# Reading the interface between a minibinder and Zur

The target is the transcriptional regulator Zur from Fastidiosibacteraceae: MSSSKNSLATIESFCLKHNIKLTRLRKEVLTLFIEQASPISAYELLDLINKAQTIEKTATEEKASKHYNIMSIYRVLDFLQQSALIHKLHTSNRYSLCCHPEKKMCQLLICTTCGQKTELHHELLDKTLEELTQKSGFQIAAHTIEITGLCRNCVSTLS

The starting design is a 91-residue minibinder: GEEEEAFEEGIPEENLRFLLEFMRRHGFSREALRFLERNGSSMSFDAAHAFVMRVFIRELGRSIEDFQAALYEHYDEFLRRKREERARARQ

Predicted starting complex, target first:
């Protein structure tokens, strides 16, 4: 696995620079994305978030103010996607963190067997895409590339 | 940052409309639709959501995973329509 785990701090800096407001829930969801090796669904996020809230409630708690439902999660995911911080996979209802949101370019390798994701970033690929699209007069605003195959572990297991 | 204990927004009527539209698009029985139409405004979202999910599985014979995928697709369409409506209203 080579996806960047380098930080909530990096993401927070990006958000500050671009005036992206990080509420408590938005930070919690981003933290979960940083920790996940595989793409994650809205319902899986809801389960993880609500379990975390239950564990931390050892003192007085406000029942209504601490309950999240799936619509709360959907709204957060929509916001993070519009902010270029996460990417929704084309072939599933799952999301993955975009480790280079400044580029608005997300290039992912997805293992079809275990679901492991790896973000591919190489200057040559980015430059080639710009050159090819500019020749046809197309201006790239953003792009997402999903490449499916087998990760190192799953290829090894085939033997 | 800000202290939000719950990220739950929207008017209750909009959430009920969301679920009713989902039911109509997925072939729920008229009886199930009438139940939610009559009782939905007095239910919490979680109760209404659980009702819709239970009927989807039991009466339509589909999986929980199918329900989750279908509801998400419905939300994506619902959000897209809201953005289009706001864009037209600004004209």
């Amino acid at each position: 696995m080579s996806s960047s785990k380098n930080s909530l701090a990096t993401i927070e800096s990006f958000c500050l620079k671009h005036n992206i407001k990080l509420t408590r829930l938005r930070k919690e969801v981003l933290t979960l994305f940083i920790e996940q090796a595989s793409p994650i669904s809205a319902y899986e996020l809801l389960d993880l978030i609500n379990k975390a809230q239950t564990i931390e409630k050892t003192a007085t708690e406000e029942k209504a103010s601490k309950h999240y439902n799936i619509m709360s999660i959907y709204r957060v995911l929509d916001f993070l996607q519009q902010s270029a911080l996460i990417h929704k996979l084309h072939t599933s209802n799952r999301y993955s963190l975009c480790c280079h949101p400044e580029k608005k370019m997300c290039q992912l390798l997805i293992c079809t067997t275990c679901g492991q994701k790896t973000e591919l970033h190489h200057e040559l690929l980015d430059k080639t895409l710009e050159e090819l699209t500019q020749k046809s007069g197309f201006q790239i605003a953003a792009h997402t590339i999903e490449i499916t195959g087998l990760c190192r572990n799953c290829v090894s297991t085939l033997s | 940052g800000e202290e939000e204990e719950a990220f739950e927004e929207g008017i209750p009527e909009e959430n009920l409309r969301f679920l009713l539209e989902f039911m109509r698009r997925h072939g729920f029985s008229r009886e199930a639709l009438r139940f939610l139409e009559r009782n939905g405004s007095s239910m919490s979202f979680d109760a209404a959501h659980a009702f819709v999910m239970r009927v989807f599985i039991r009466e339509l014979g589909r999986s929980i995973e199918d329900f989750q995928a279908a509801l998400y697709e419905h939300y994506d369409e619902f959000l897209r329509r809201k953005r289009e409506e706001r864009a037209r209203a600004r004209q």

All structures and binding outcomes here come from computation rather than measurement.

The site centres on the target helix carrying Met71, Tyr74, Arg75 and Asp78, with Tyr43 and the loop around His67 nearby. The starting binder meets it mainly through helices 4 and 5, helped by Phe18 of its helix 2. Each candidate is made from the best design so far and compared with it.

## Helix 5 and the central target helix

The first candidate carries Y75A. Binder Tyr75 lies against the target's Met71 and Tyr74. Predicted affinity is lower, and the starting design is kept. The variant cannot be placed reliably on the target, so its contacts are unknown, though alanine presumably covers much less of this hydrophobic surface.

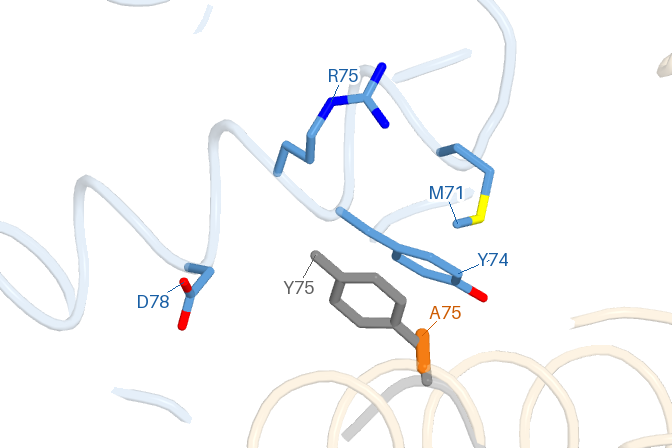
Y75A overlaid on the earlier pose, with the old side chain gray, the new one orange, and target Met71, Tyr74, Arg75 and Asp78 blue. Dashes in these pictures mark polar contacts in a single prediction; some don't hold up in repeat predictions, and the text doesn't count them.

## Helix 1 and the loop that follows

E2T replaces binder Glu2, which only grazes target Thr23. Predicted binding is essentially unchanged, and the substitution is not kept. Threonine finds no lasting partner, and binder Asp46 stops resting against target His67. Position 2 seems to contribute little.

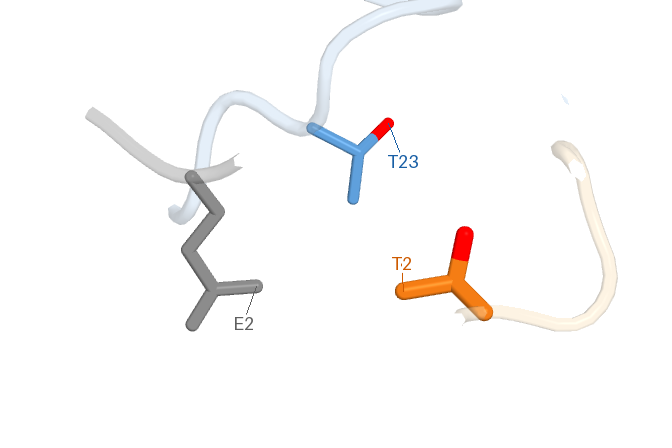
E2T near target Thr23, with the old binder overlaid on the new pose.

In E8H, the residue replaced is binder Glu8, in marginal contact with target His67. The predicted effect is neutral, so glutamate stays. Histidine makes no persistent contact, which suggests that position 8 is peripheral in this pose.

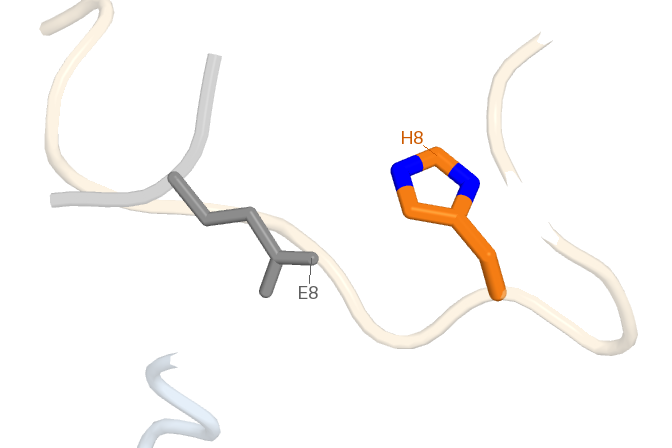
E8H, with the old binder superimposed on the new pose.

E9Q removes the charge of binder Glu9, which has no stable partner on the target. Predicted affinity stays about level, and the starting design remains the reference. Glutamine is equally unengaged, probably explaining the indifference, although binder Asp46 again loses its packing against target His67.

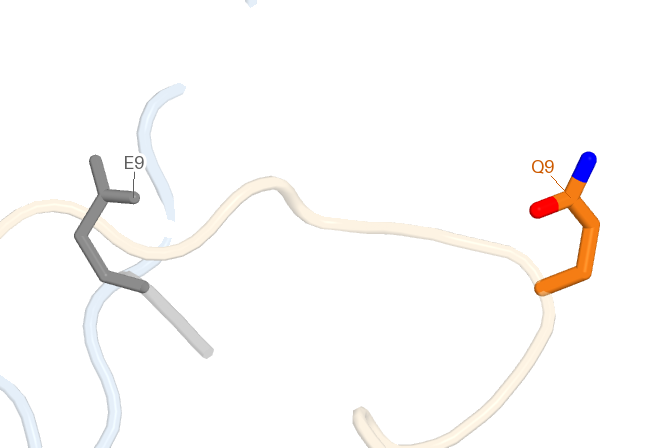
E9Q, shown in the new pose with the old binder overlaid.

F7E puts an acid in place of binder Phe7, a ring that makes no sustained target contact. This candidate is predicted to bind far more tightly and becomes the best design so far.

The new Glu7 merely brushes target Arg75, but the pose shifts and its neighbours engage. Binder Glu4 now meets target Lys21, while binder Glu5 rests against target Thr23 and binder Glu8 hydrogen-bonds to it. A plausible reading is that a more acidic helix 1 settles better against this basic part of Zur. A substitution can thus matter through contacts that other residues make.

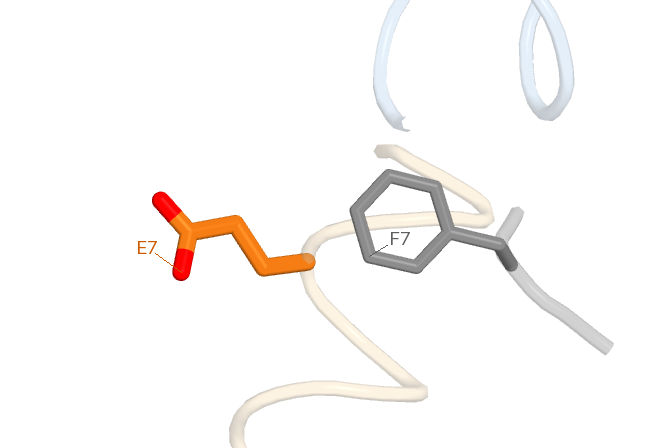
F7E, with the old binder laid over the new pose.

Next comes E4W, at the binder glutamate that now lies along target Lys21 and forms a salt bridge with it. The modelled interaction is about as strong as before, and Glu4 is retained. Tryptophan keeps the contact with the lysine but cannot pair with its charge, so the salt bridge appears dispensable.

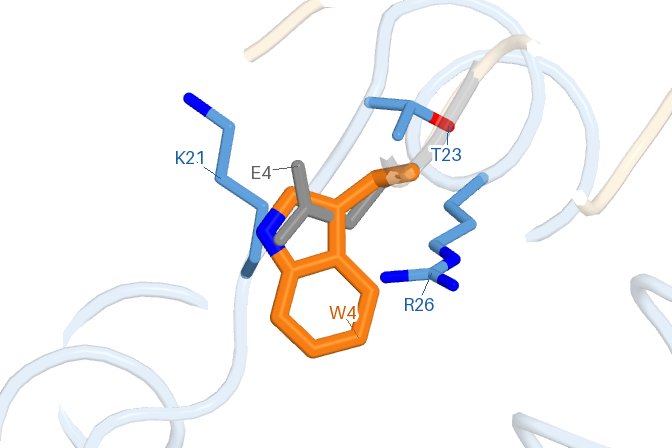
E4W beside target Lys21, Thr23 and Arg26.

## Helix 5 at target Met71 and Tyr74

Y75A is now made in the F7E design, where binder Tyr75 still covers target Met71 and Tyr74. The predicted effect is strongly negative, and tyrosine stays. The binder adopts a different pose, in which alanine reaches only the methionine. Taken together, the two Y75A candidates suggest that the large ring helps seat the binder on the central helix.

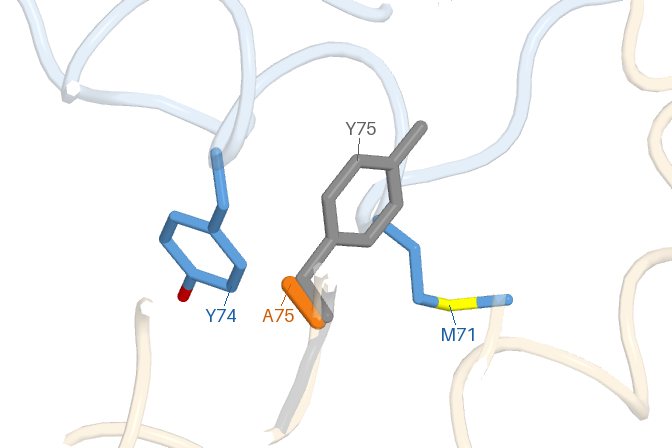
Y75A with target Met71 and Tyr74, the old binder overlaid on the new pose.

## From helix 1 into helix 2

E8K reverses a charge. In the best design so far, binder Glu8 hydrogen-bonds to target Thr23, lies against that residue and Val76, and forms a salt bridge with target Arg26. It also has backbone hydrogen bonds with target Ser72 and Arg75. The candidate is predicted to bind more weakly and is set aside.

Lysine preserves the backbone bonds but turns to target Tyr68. Binder Glu7 takes up contacts with target Thr23 and Arg26, while binder Glu4, Glu5 and Glu9 lose earlier ones. A positive charge probably sits poorly beside the arginine. The neutral E8H result is compatible, since it came from a pose in which position 8 was hardly engaged.

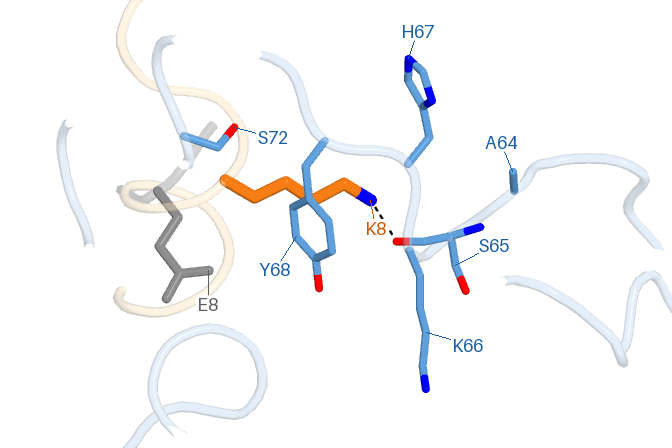
E8K near target Lys66, His67, Tyr68 and Ser72, with the old binder overlaid on the new pose.

E9N shortens and neutralises binder Glu9, which now shares a backbone hydrogen bond with target Arg75. The modelled interaction gets weaker, so Glu9 stays. Asparagine holds no stable contact and the pose shifts: binder Glu3 reaches target Arg26 and Val76, but the Lys21 and Thr23 contacts gained with F7E disappear. Given that E9Q was neutral earlier, this glutamate may matter only once helix 1 is docked.

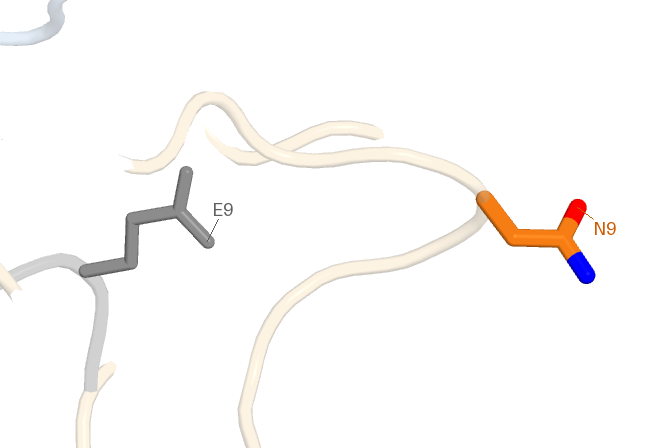
E9N, with the old binder superimposed on the new pose.

G10D adds a side chain to the loop after helix 1, where binder Gly10 lightly touches target Arg75. Predicted affinity is lower, and glycine is kept. Aspartate hydrogen-bonds to target Asn69, but binder Glu5 leaves target Thr23, and binder Glu8 loses target Ser72 and Val76. Glycine's backbone freedom may be what lets helix 1 lie in place.

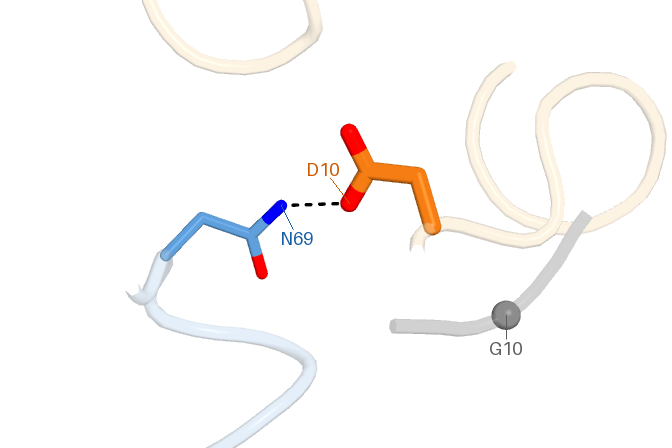
G10D beside target Asn69, with the old binder overlaid on the new pose.

In helix 2, N15Y replaces binder Asn15, which touches target Met71 and hydrogen-bonds to target Arg75. The modelled interaction gets much weaker, and the substitution is dropped. Tyrosine lies against target Asn69 and Met71 but lacks the bond to the arginine. The position likely suits a compact polar group better than a bulky ring.

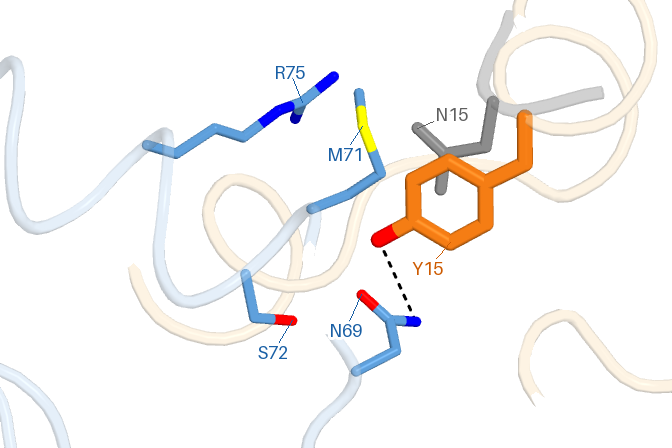
N15Y among target Asn69, Met71, Ser72 and Arg75.

## Helix 4 and the target's His67 loop

D46N converts an acid to its amide at binder Asp46, which in this pose only skims target Asn69. Predicted affinity is far lower, so aspartate remains. Asparagine makes glancing contacts with target His67, Tyr68 and Asn69, the pose shifts, and helix 1 loses contacts with target Lys21 and Thr23. The local contacts do not explain so large an effect, though the charge may help orient the binder.

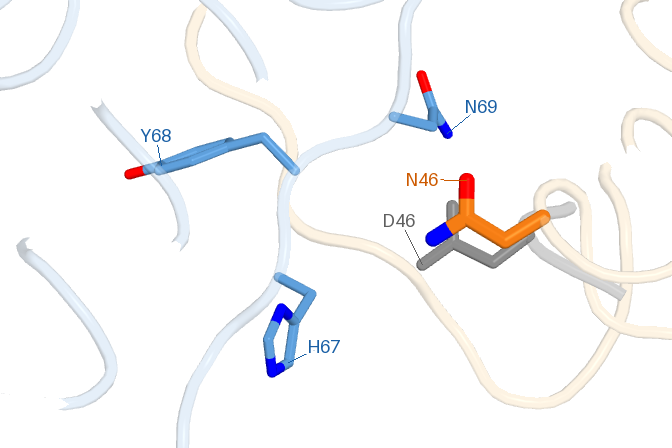
D46N facing target His67, Tyr68 and Asn69.

## Helix 1 at target Lys21

E4Q makes the same kind of exchange at binder Glu4, the salt-bridge partner of target Lys21. There is no appreciable change in predicted binding, and F7E remains the best design so far. Glutamine still lies along the lysine and hydrogen-bonds to target Arg26. As with E4W, the position seems able to do without its charge.

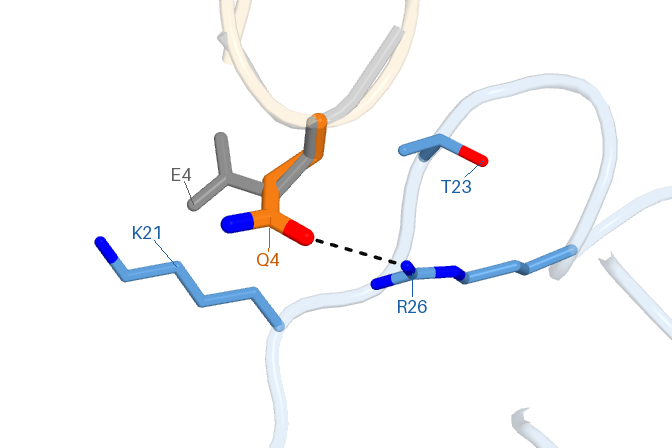
E4Q with target Lys21, Thr23 and Arg26.

## Helices 4 and 5 around target Tyr43, Tyr74 and Asn93

Y72T shrinks binder Tyr72 in helix 5. Its ring contacts the target's Tyr74, Lys88, Asn93 and Tyr95, with hydrogen bonds to Lys88 and Tyr95. The predicted effect is positive, and F7E+Y72T becomes the best design so far.

Threonine hydrogen-bonds to target Tyr74, through side chain and backbone, and sits against that residue and target Asn93. Elsewhere, binder Glu4 reaches target Arg26, binder Glu14 pairs with target Arg75, and binder Phe18 meets target Tyr74, although binder Glu8 gives up its backbone bonds. A smaller residue may let the surrounding surfaces fit more closely.

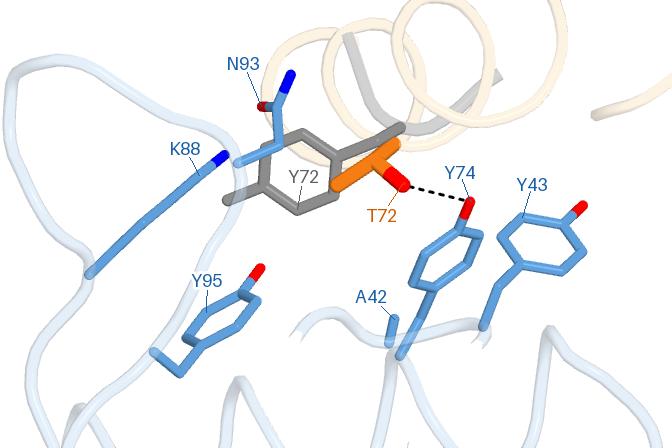
Y72T among target Tyr43, Tyr74, Lys88, Asn93 and Tyr95.

T72N changes that threonine, with its links to target Tyr74 and Asn93, to another small polar residue. Predicted affinity is much the same, and Thr72 is carried forward. Asparagine keeps the packing and the backbone bond, while its side chain bonds to target Lys88 and Tyr95. Binder Phe18 loses target Tyr74, and binder Glu73 loses its bond to target Asn93. Modest size therefore seems more important here than a particular hydrogen-bond partner.

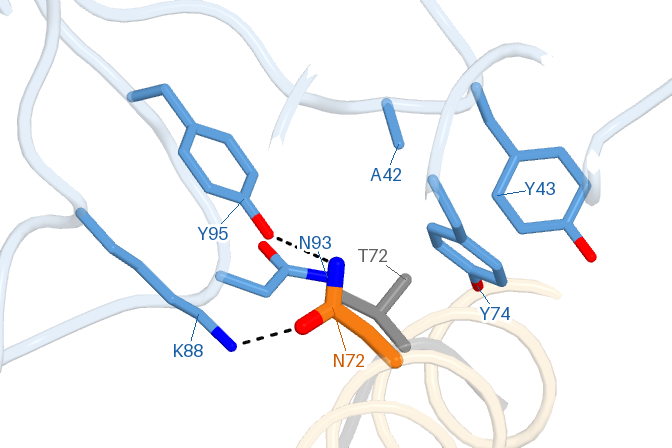
T72N surrounded by target Tyr43, Tyr74, Lys88, Asn93 and Tyr95.

Further along helix 5, L79N replaces binder Leu79, which leans on target Asp78. The modelled interaction holds about steady, and leucine is retained. Asparagine hydrogen-bonds to the same aspartate, apparently an even trade of packing for a polar contact.

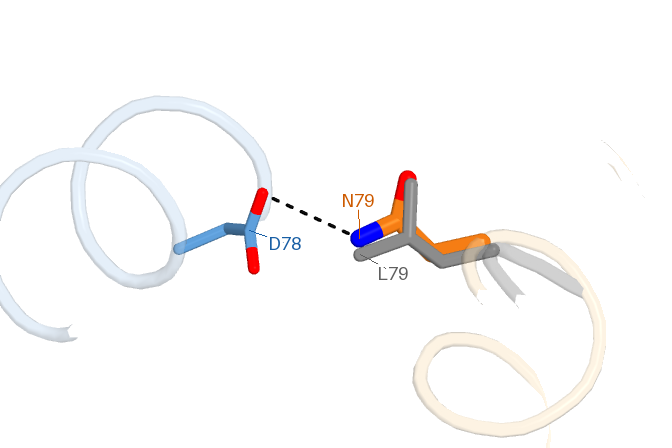
L79N next to target Asp78.

H49L alters helix 4, where binder His49 both rests against target Tyr43 and hydrogen-bonds to it. The candidate is predicted to bind more weakly, so histidine stays. Leucine only grazes target Tyr43 and Ile70. Binder Leu71 picks up contact with that tyrosine, but binder Phe18 loses target Tyr74. Histidine probably suits the site because its flat, polar ring can pack and hydrogen-bond at once.

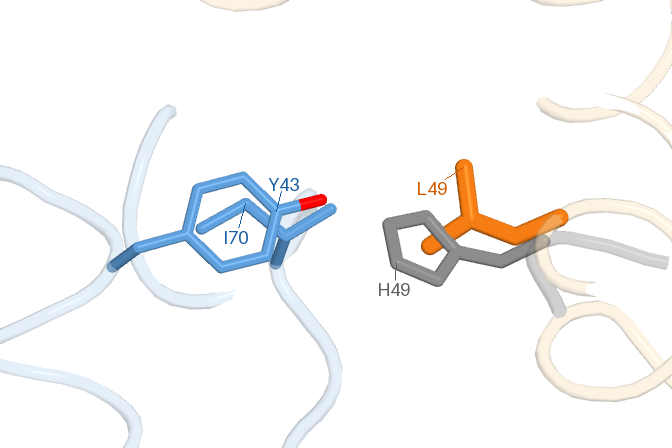
H49L beside target Tyr43 and Ile70.

A69Q lengthens binder Ala69 of helix 5, which is just within reach of target Asn93. The predicted effect is negligible, and alanine is kept. Glutamine makes fuller contact with the asparagine, while binder Glu4 comes away from target Arg26. The gain and the loss may cancel, or both may be minor.

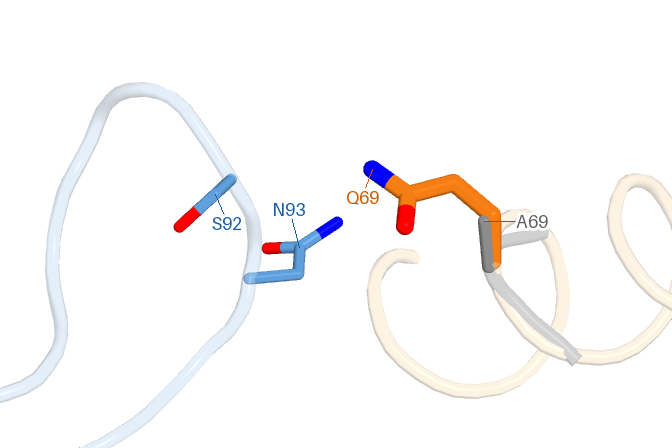
A69Q near target Ser92 and Asn93.

## The interface as a whole

The best design overall is F7E+Y72T, with a confidently modelled interface and far higher predicted affinity than the start: GEEEEAEEEGIPEENLRFLLEFMRRHGFSREALRFLERNGSSMSFDAAHAFVMRVFIRELGRSIEDFQAALTEHYDEFLRRKREERARARQ

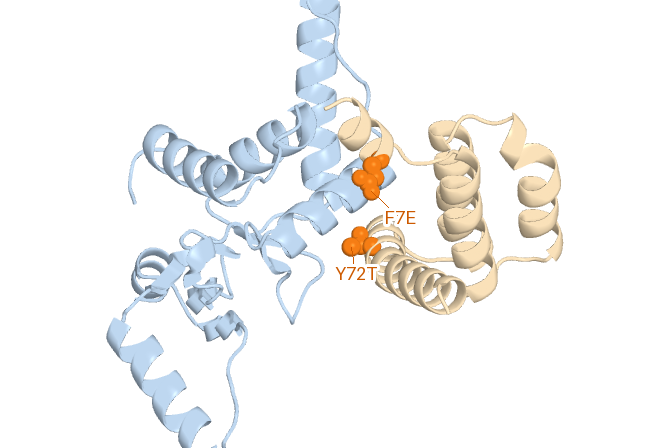
The final complex, with the target pale blue, the binder pale orange and the side chains that differ from the start as orange spheres.

The predictions favor a binder that covers the target's Met71 and Tyr74 with aromatic side chains. Binder Tyr75 has the clearest support, while binder Phe18 and Phe45 share the patch but were never varied. Around this core, the preferred binder residues are polar: a compact Asn15 bonded to target Arg75, His49 against target Tyr43, and a small threonine or asparagine at binder position 72.

The predictions also favor acids facing the target's basic surface of Lys21, Arg26, Lys66 and Arg75. On the binder, that means glutamate at positions 7, 8 and 9, followed by a flexible Gly10, with aspartate at 46. Salt bridges from binder Glu14, Asp76 and Arg83 to target Arg75, Lys88 and Asp78, respectively, appear in the model but were not tested individually.

Binder positions 2, 4, 69 and 79 tolerate the substitutions tried. The changes to avoid in the binder, by these predictions, are trimming Tyr75 to alanine, putting a bulky ring at 7, 15 or 72, reversing the charge at 8, placing asparagine at 9 or 46, replacing Gly10 with aspartate, and exchanging His49 for leucine.